The site on this bacterial pyridoxamine 5'-phosphate oxidase N-terminal domain-containing protein posed a problem of mixed chemistry. Acidic, basic and nonpolar side chains were spread over strands, loops and helices, so a binder had to cover greasy surface without stranding polar groups away from water.

Target sequence: MMDLDKAITWASTTHHGVLITLRKDGRPQSSDIAYTVIGGKFCISATATRAKTINLLRDNRAVLHITSSETWSYISFDGIAEITQTAQQPEDSVCKELAKVFTAIQKKQHPNWDEFNQAMINDKRLVIRFVPDRAVGQIN

Starting minibinder, 74 residues: GLSSELTEEEKEEILSKLAGELASRVRVKFLEDSVFVAVLDKNGKIIGEYYIEFRFSKNADDIFQKIKKLVEEN

Every structure here was computed, and every statement about binding was inferred from those models rather than measured. Each trial made replacements in the incumbent, the best binder so far. At the outset this was the starting design, which could not be placed on the target with confidence.

Trial 1 made S57V in a binder loop and F64Y in the second helix. With no settled pose, neither old residue had known partners. Predicted affinity fell. The variant could not be placed reliably either, so contacts offered no explanation.

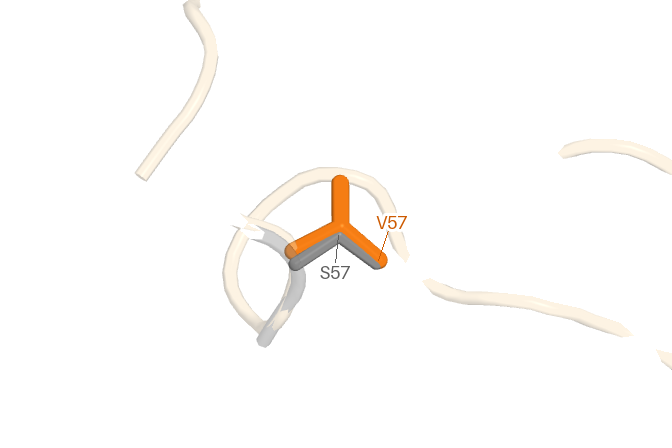
The S57V replacement, with no target residue near enough to draw; close-ups show old side chains in gray, new ones in orange and target residues in blue. In every panel, a dashed line is a polar contact in that particular model; the discussion ignores those that don't recur across predictions.

Trial 2 tried S4P and E5Q in the loop near the binder's N-terminus, where contacts were equally undefined. Predicted affinity was essentially unchanged. Restricting the backbone and removing a negative charge left the pose uncertain, and the starting design stayed.

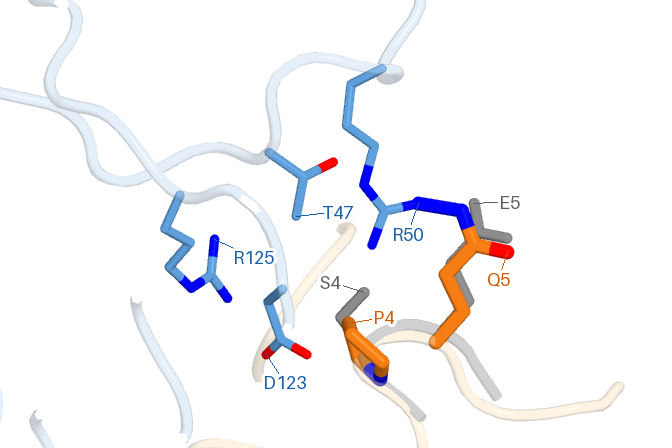
S4P and E5Q with target Thr47, Arg50, Asp123 and Arg125.

Trial 3 paired E32K with F56N, at loop positions with no assignable partners. The pair was predicted to destabilize the complex. It reversed a charge and removed an aromatic ring, but without a trustworthy pose the loss could not be traced to either.

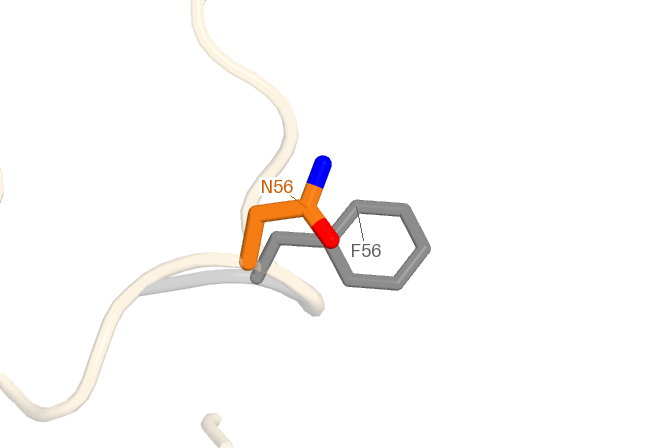
F56N, with the old binder laid onto the new pose and no target residue close enough to draw.

Trial 4 brought K29Q to the first strand and D33R to the following loop, again with the old contacts unknown. Predicted affinity was lower. The binding mode remained unresolved, as did the cause.

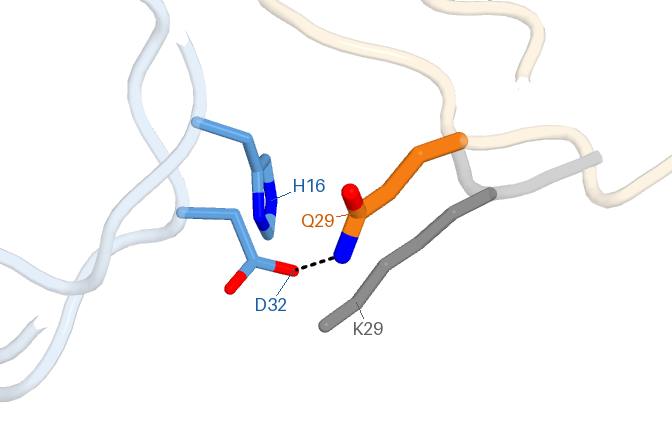
K29Q with target His16 and Asp32.

Trial 5 placed L31M and D33V in that same loop, whose partners were still undetermined. Predicted affinity fell. A more flexible nonpolar chain and the removal of a carboxylate yielded no dependable pose to interpret, and the starting design remained the incumbent.

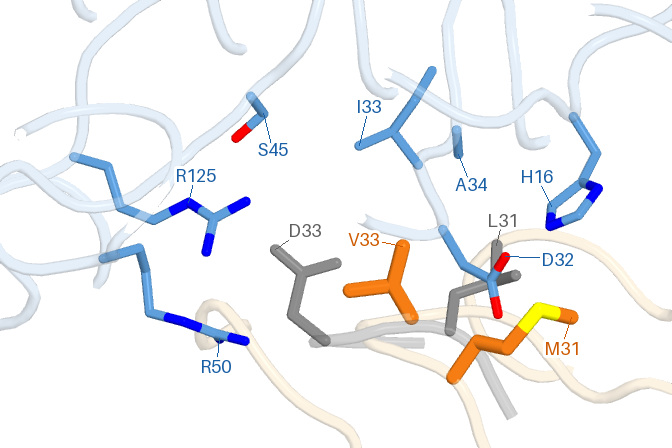
L31M and D33V among target residues including His16, Asp32, Arg50 and Arg125.

Trial 6 combined E5G in the N-terminal loop with Y51I in the third strand; neither old residue had established contacts. Predicted affinity rose, and the variant became the incumbent, now with a defined pose. Ile51 lay against target His15, Ala34 and Ile105, and its backbone hydrogen-bonded to target Gln106. Gly5 only grazed target Arg50. Isoleucine favors strand geometry and plausibly suited this partly nonpolar surface, although its effect was not separated from that of the glycine.

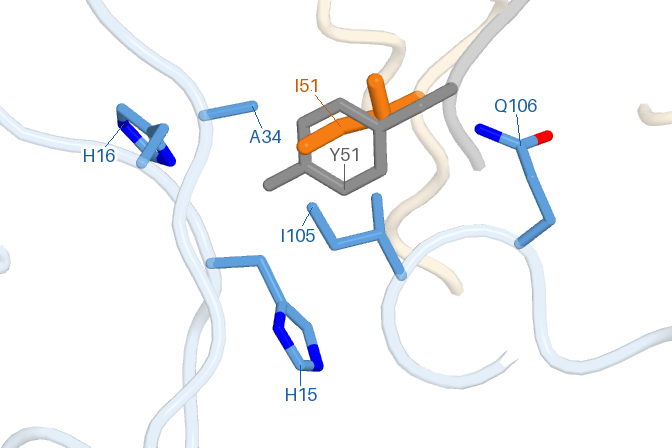
Y51I with target His15, His16, Ala34, Ile105 and Gln106.

Trial 7 made E53A in the third strand and R55K in the loop beyond it. Glu53 had rested on target Phe102, while Arg55 had lain against target Ala119 and Asp123 and formed a salt bridge with the aspartate. Predicted affinity fell steeply, and the pose became uncertain. Lysine kept the positive charge, so the loss may have reflected a need for arginine's reach and broad guanidinium group, the shortening of residue 53, or both.

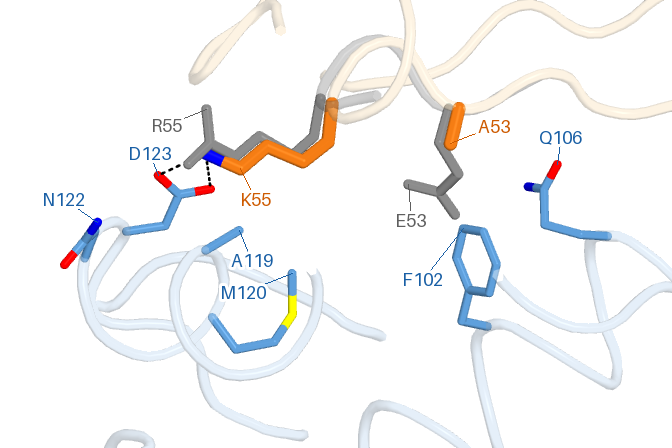
R55K and E53A with target residues including Phe102, Ala119 and Asp123.

Trial 8 tested G5E and E53P. Gly5 had been at the edge of contact with target Arg50, and Glu53 had touched target Phe102. The pair was predicted to stabilize the complex and was carried forward. Glu5 packed against target Arg50 and formed a salt bridge with it, while Pro53 met target Gln106. Elsewhere, binder Ser4 gained a hydrogen bond to target Arg125, and binder Glu32 and Phe56 settled against target Ser31 and Glu115, respectively. Binder Asp33 lost its salt bridge to Arg50. The new charge pair and a more constrained backbone could each have helped.

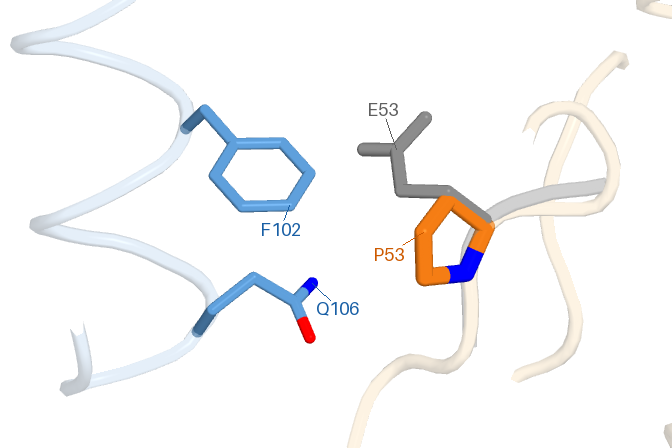
E53P with target Phe102 and Gln106.

Trial 9 introduced L31Q and I51S. Binder Leu31 had nestled against target His16, Asp32 and Ala34, and Ile51 against target His15, Ala34 and Ile105. Predicted affinity was much lower, with no reliable placement for the variant. Both replacements put polar groups where hydrocarbon had covered the surface around Ala34, which probably made that patch less favorable to bury.

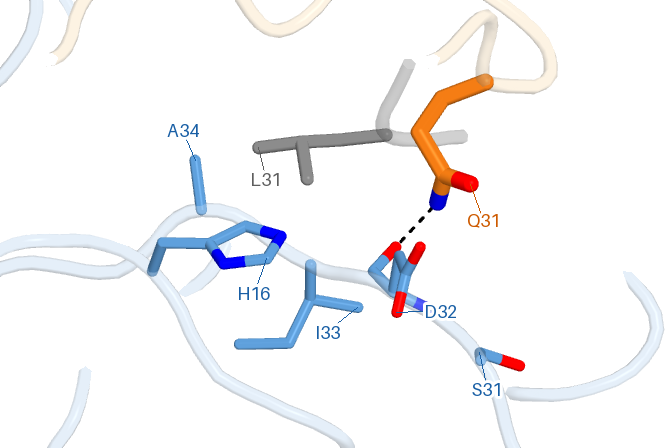
L31Q with target His16, Ser31, Asp32, Ile33 and Ala34.

Trial 10 added hydroxyl groups through F36Y and F64Y. Phe36, in the second strand, had leaned on target His16, whereas Phe64 had no persistent target contact. Predicted affinity was higher, and both replacements entered the incumbent. Tyr36 kept the His16 contact, Tyr64 still had no steady partner, and binder Glu49 no longer sat close to the like charge of target Glu70. Relief of that repulsion may have contributed, but the tyrosines' own contacts did not explain the gain. F64Y had also been part of the losing pair in trial 1, so its individual worth stayed open.

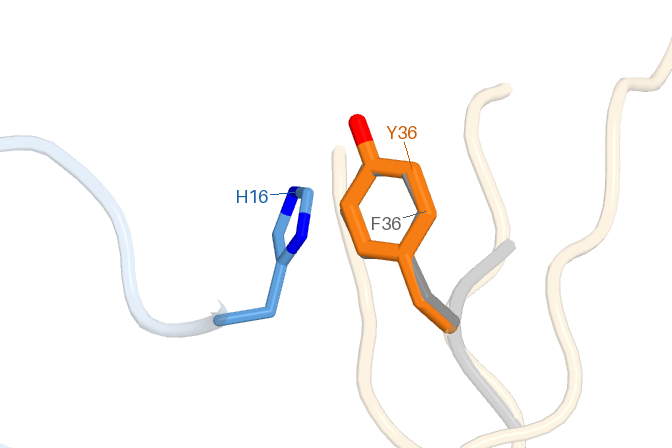
F36Y with target His16.

Trial 11 made E32Q and Y36T. Binder Glu32 had formed salt bridges with target Arg50 and Lys52 and a hydrogen bond to target Ser31, while its backbone bonded to Arg50 and to the backbone of target Asp32. Tyr36 had lain on target His16. The pair was predicted to destabilize the complex severely, and no clear pose survived. Glutamine has nearly glutamate's shape but lacks the charge to complement those basic residues, and threonine lacks a broad ring. Either deficit could have been responsible.

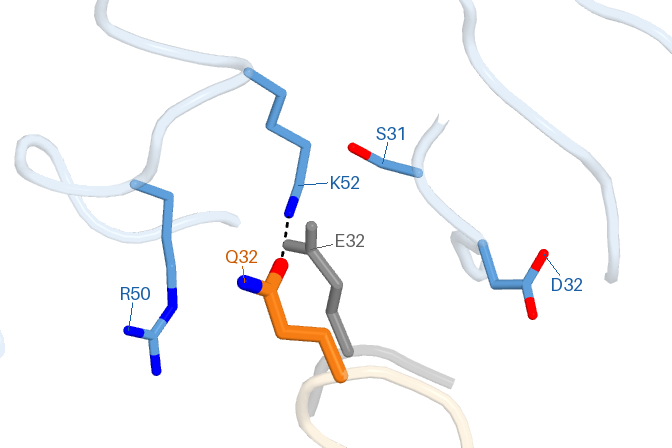
E32Q with target Ser31, Asp32, Arg50 and Lys52.

Trial 12 coupled D33S with Y36N. Binder Asp33 had been paired with target Arg125, and Tyr36 had contacted target His16. Predicted affinity fell sharply, and the new contacts could not be assigned. As in trial 11, an acid and the ring at position 36 disappeared together, suggesting that at least one mattered without showing which.

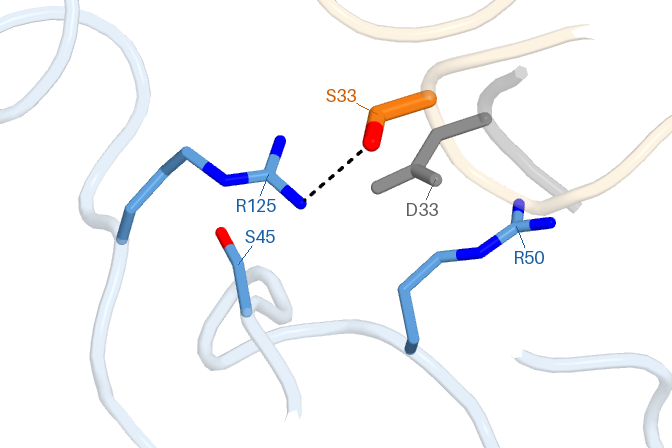
D33S with target Ser45, Arg50 and Arg125.

Trial 13 tried E32W and F56I. Glu32 had held its polar network around target Arg50 and Lys52. Phe56 had sat among target Phe102, His110, Glu115, Phe116, Ala119 and Met120. Predicted affinity was far lower, and the binder's position became doubtful. A bulky neutral indole could not reproduce the salt bridges, and isoleucine probably filled the aromatic-lined pocket less well than a flat ring.

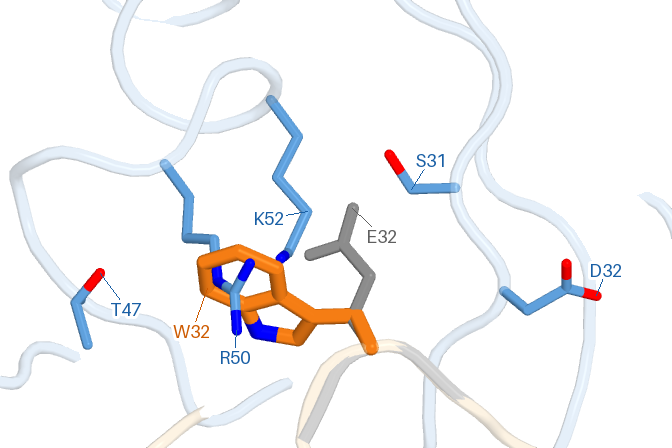
E32W, with the variant laid onto the earlier design's pose, beside target Ser31, Asp32, Thr47, Arg50 and Lys52.

Trial 14 made S34L in the second strand along with I51L. Binder Ser34 had only brushed target Ala34, which Ile51 had contacted together with target His15 and Ile105. Predicted affinity fell by a wide margin. Leu34 now pressed on Ala34, while Leu51 lost that contact but kept His15, Ile105 and the backbone bond to target Gln106. Binder Glu32 lost its packing and hydrogen bond with target Ser31, and its backbone pairing with target Asp32. The added bulk at position 34 may have levered the neighboring loop away, although the altered branching at 51 could also have shifted the fit.

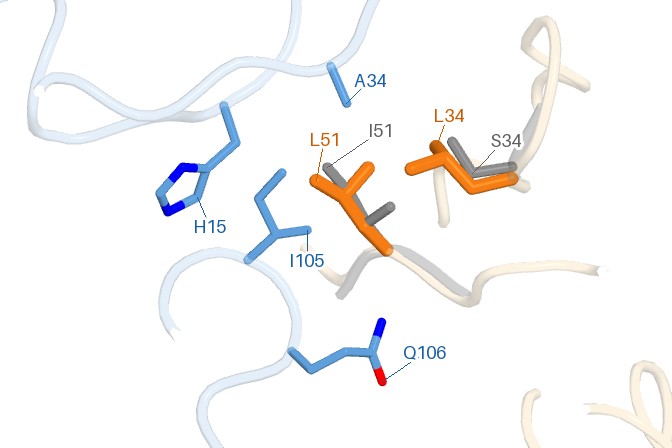
I51L and S34L with target His15, Ala34, Ile105 and Gln106.

Trial 15 tested E5D and I51Y. Glu5 had formed a salt bridge with target Arg50, and Ile51 had covered target His15, Ala34 and Ile105. Predicted affinity rose, and this variant became the incumbent. Asp5 preserved the salt bridge. Tyr51 packed against target His15, His16 and Ile105, kept the backbone bond to Gln106, and added hydrogen bonds to His16 and the His15 backbone. A ring with a polar tip plausibly suited this mixed surface. Tyrosine was also the starting residue, so the gain in trial 6 may have come from the glycine, or the preference at 51 may have depended on the rest of the binder.

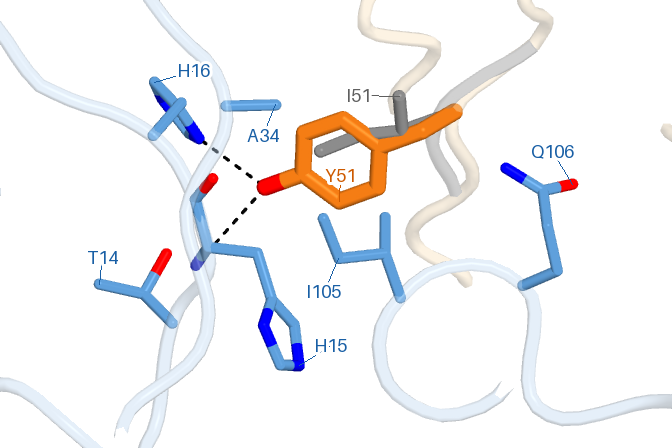
I51Y with target Thr14, His15, His16, Ala34, Ile105 and Gln106.

Trial 16 paired E32W with F56Y. Glu32 had still bridged target Arg50 and Lys52, and Phe56 had contacted target Phe102, His110, Phe116, Ala119 and Met120. The replacements were predicted to destabilize the complex greatly, leaving no credible pose. A hydroxyl might have been costly in that largely nonpolar pocket, but E32W was shared with trial 13 and could have explained both losses.

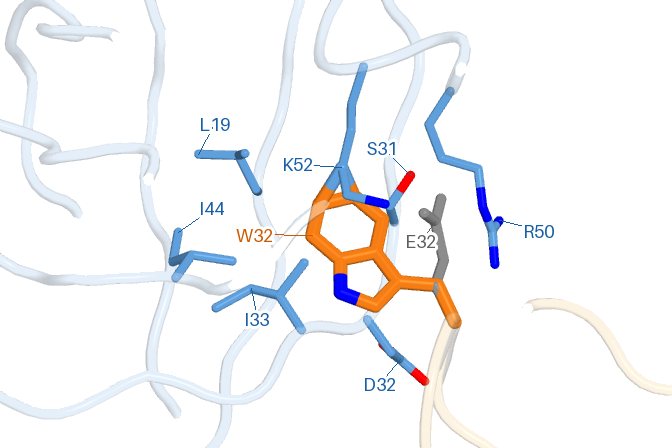
E32W among target residues including Ser31, Asp32, Arg50 and Lys52.

The best design overall was the incumbent from trial 15. It differed from the start by E5D, F36Y, E53P and F64Y, and had a confidently modelled interface and much higher predicted affinity.

Final sequence: GLSSDLTEEEKEEILSKLAGELASRVRVKFLEDSVYVAVLDKNGKIIGEYYIPFRFSKNADDIYQKIKKLVEEN

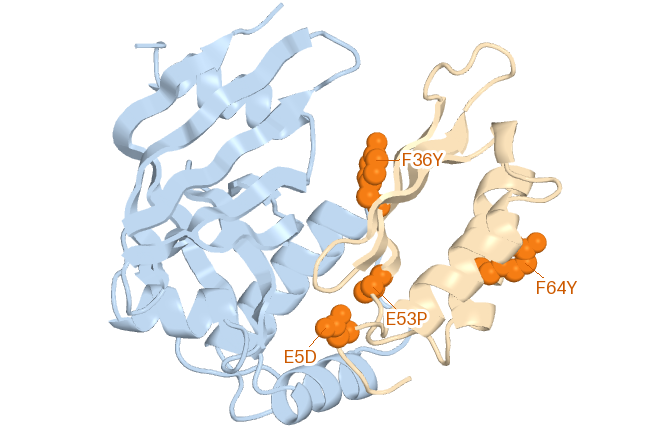
The whole final complex, with the target in pale blue, the binder in pale orange and side chains that differ from the start as orange spheres.

The predictions favored a binder that met the target's basic patch with acids: Glu32 facing target Arg50 and Lys52, Asp33 facing Arg50 and Arg125, and aspartate or glutamate at position 5 facing Arg50. In the opposite sense, binder Lys29 and Arg55 paired with target Asp32 and Asp123. Packing came from a nonpolar Leu31 over target His16 and Ala34, an aromatic ring at 36 against His16, and Phe56 in the pocket around target Phe102 and Phe116. Position 51 accommodated isoleucine or tyrosine, with tyrosine adding hydrogen bonds.

The models disfavored variants that removed the acids at binder positions 32 or 33, put small or flexible polar side chains at 31, 36 or 51, enlarged Ser34, or replaced Arg55 or Phe56. Because replacements always came in pairs, these cautions applied most firmly to the combinations tried.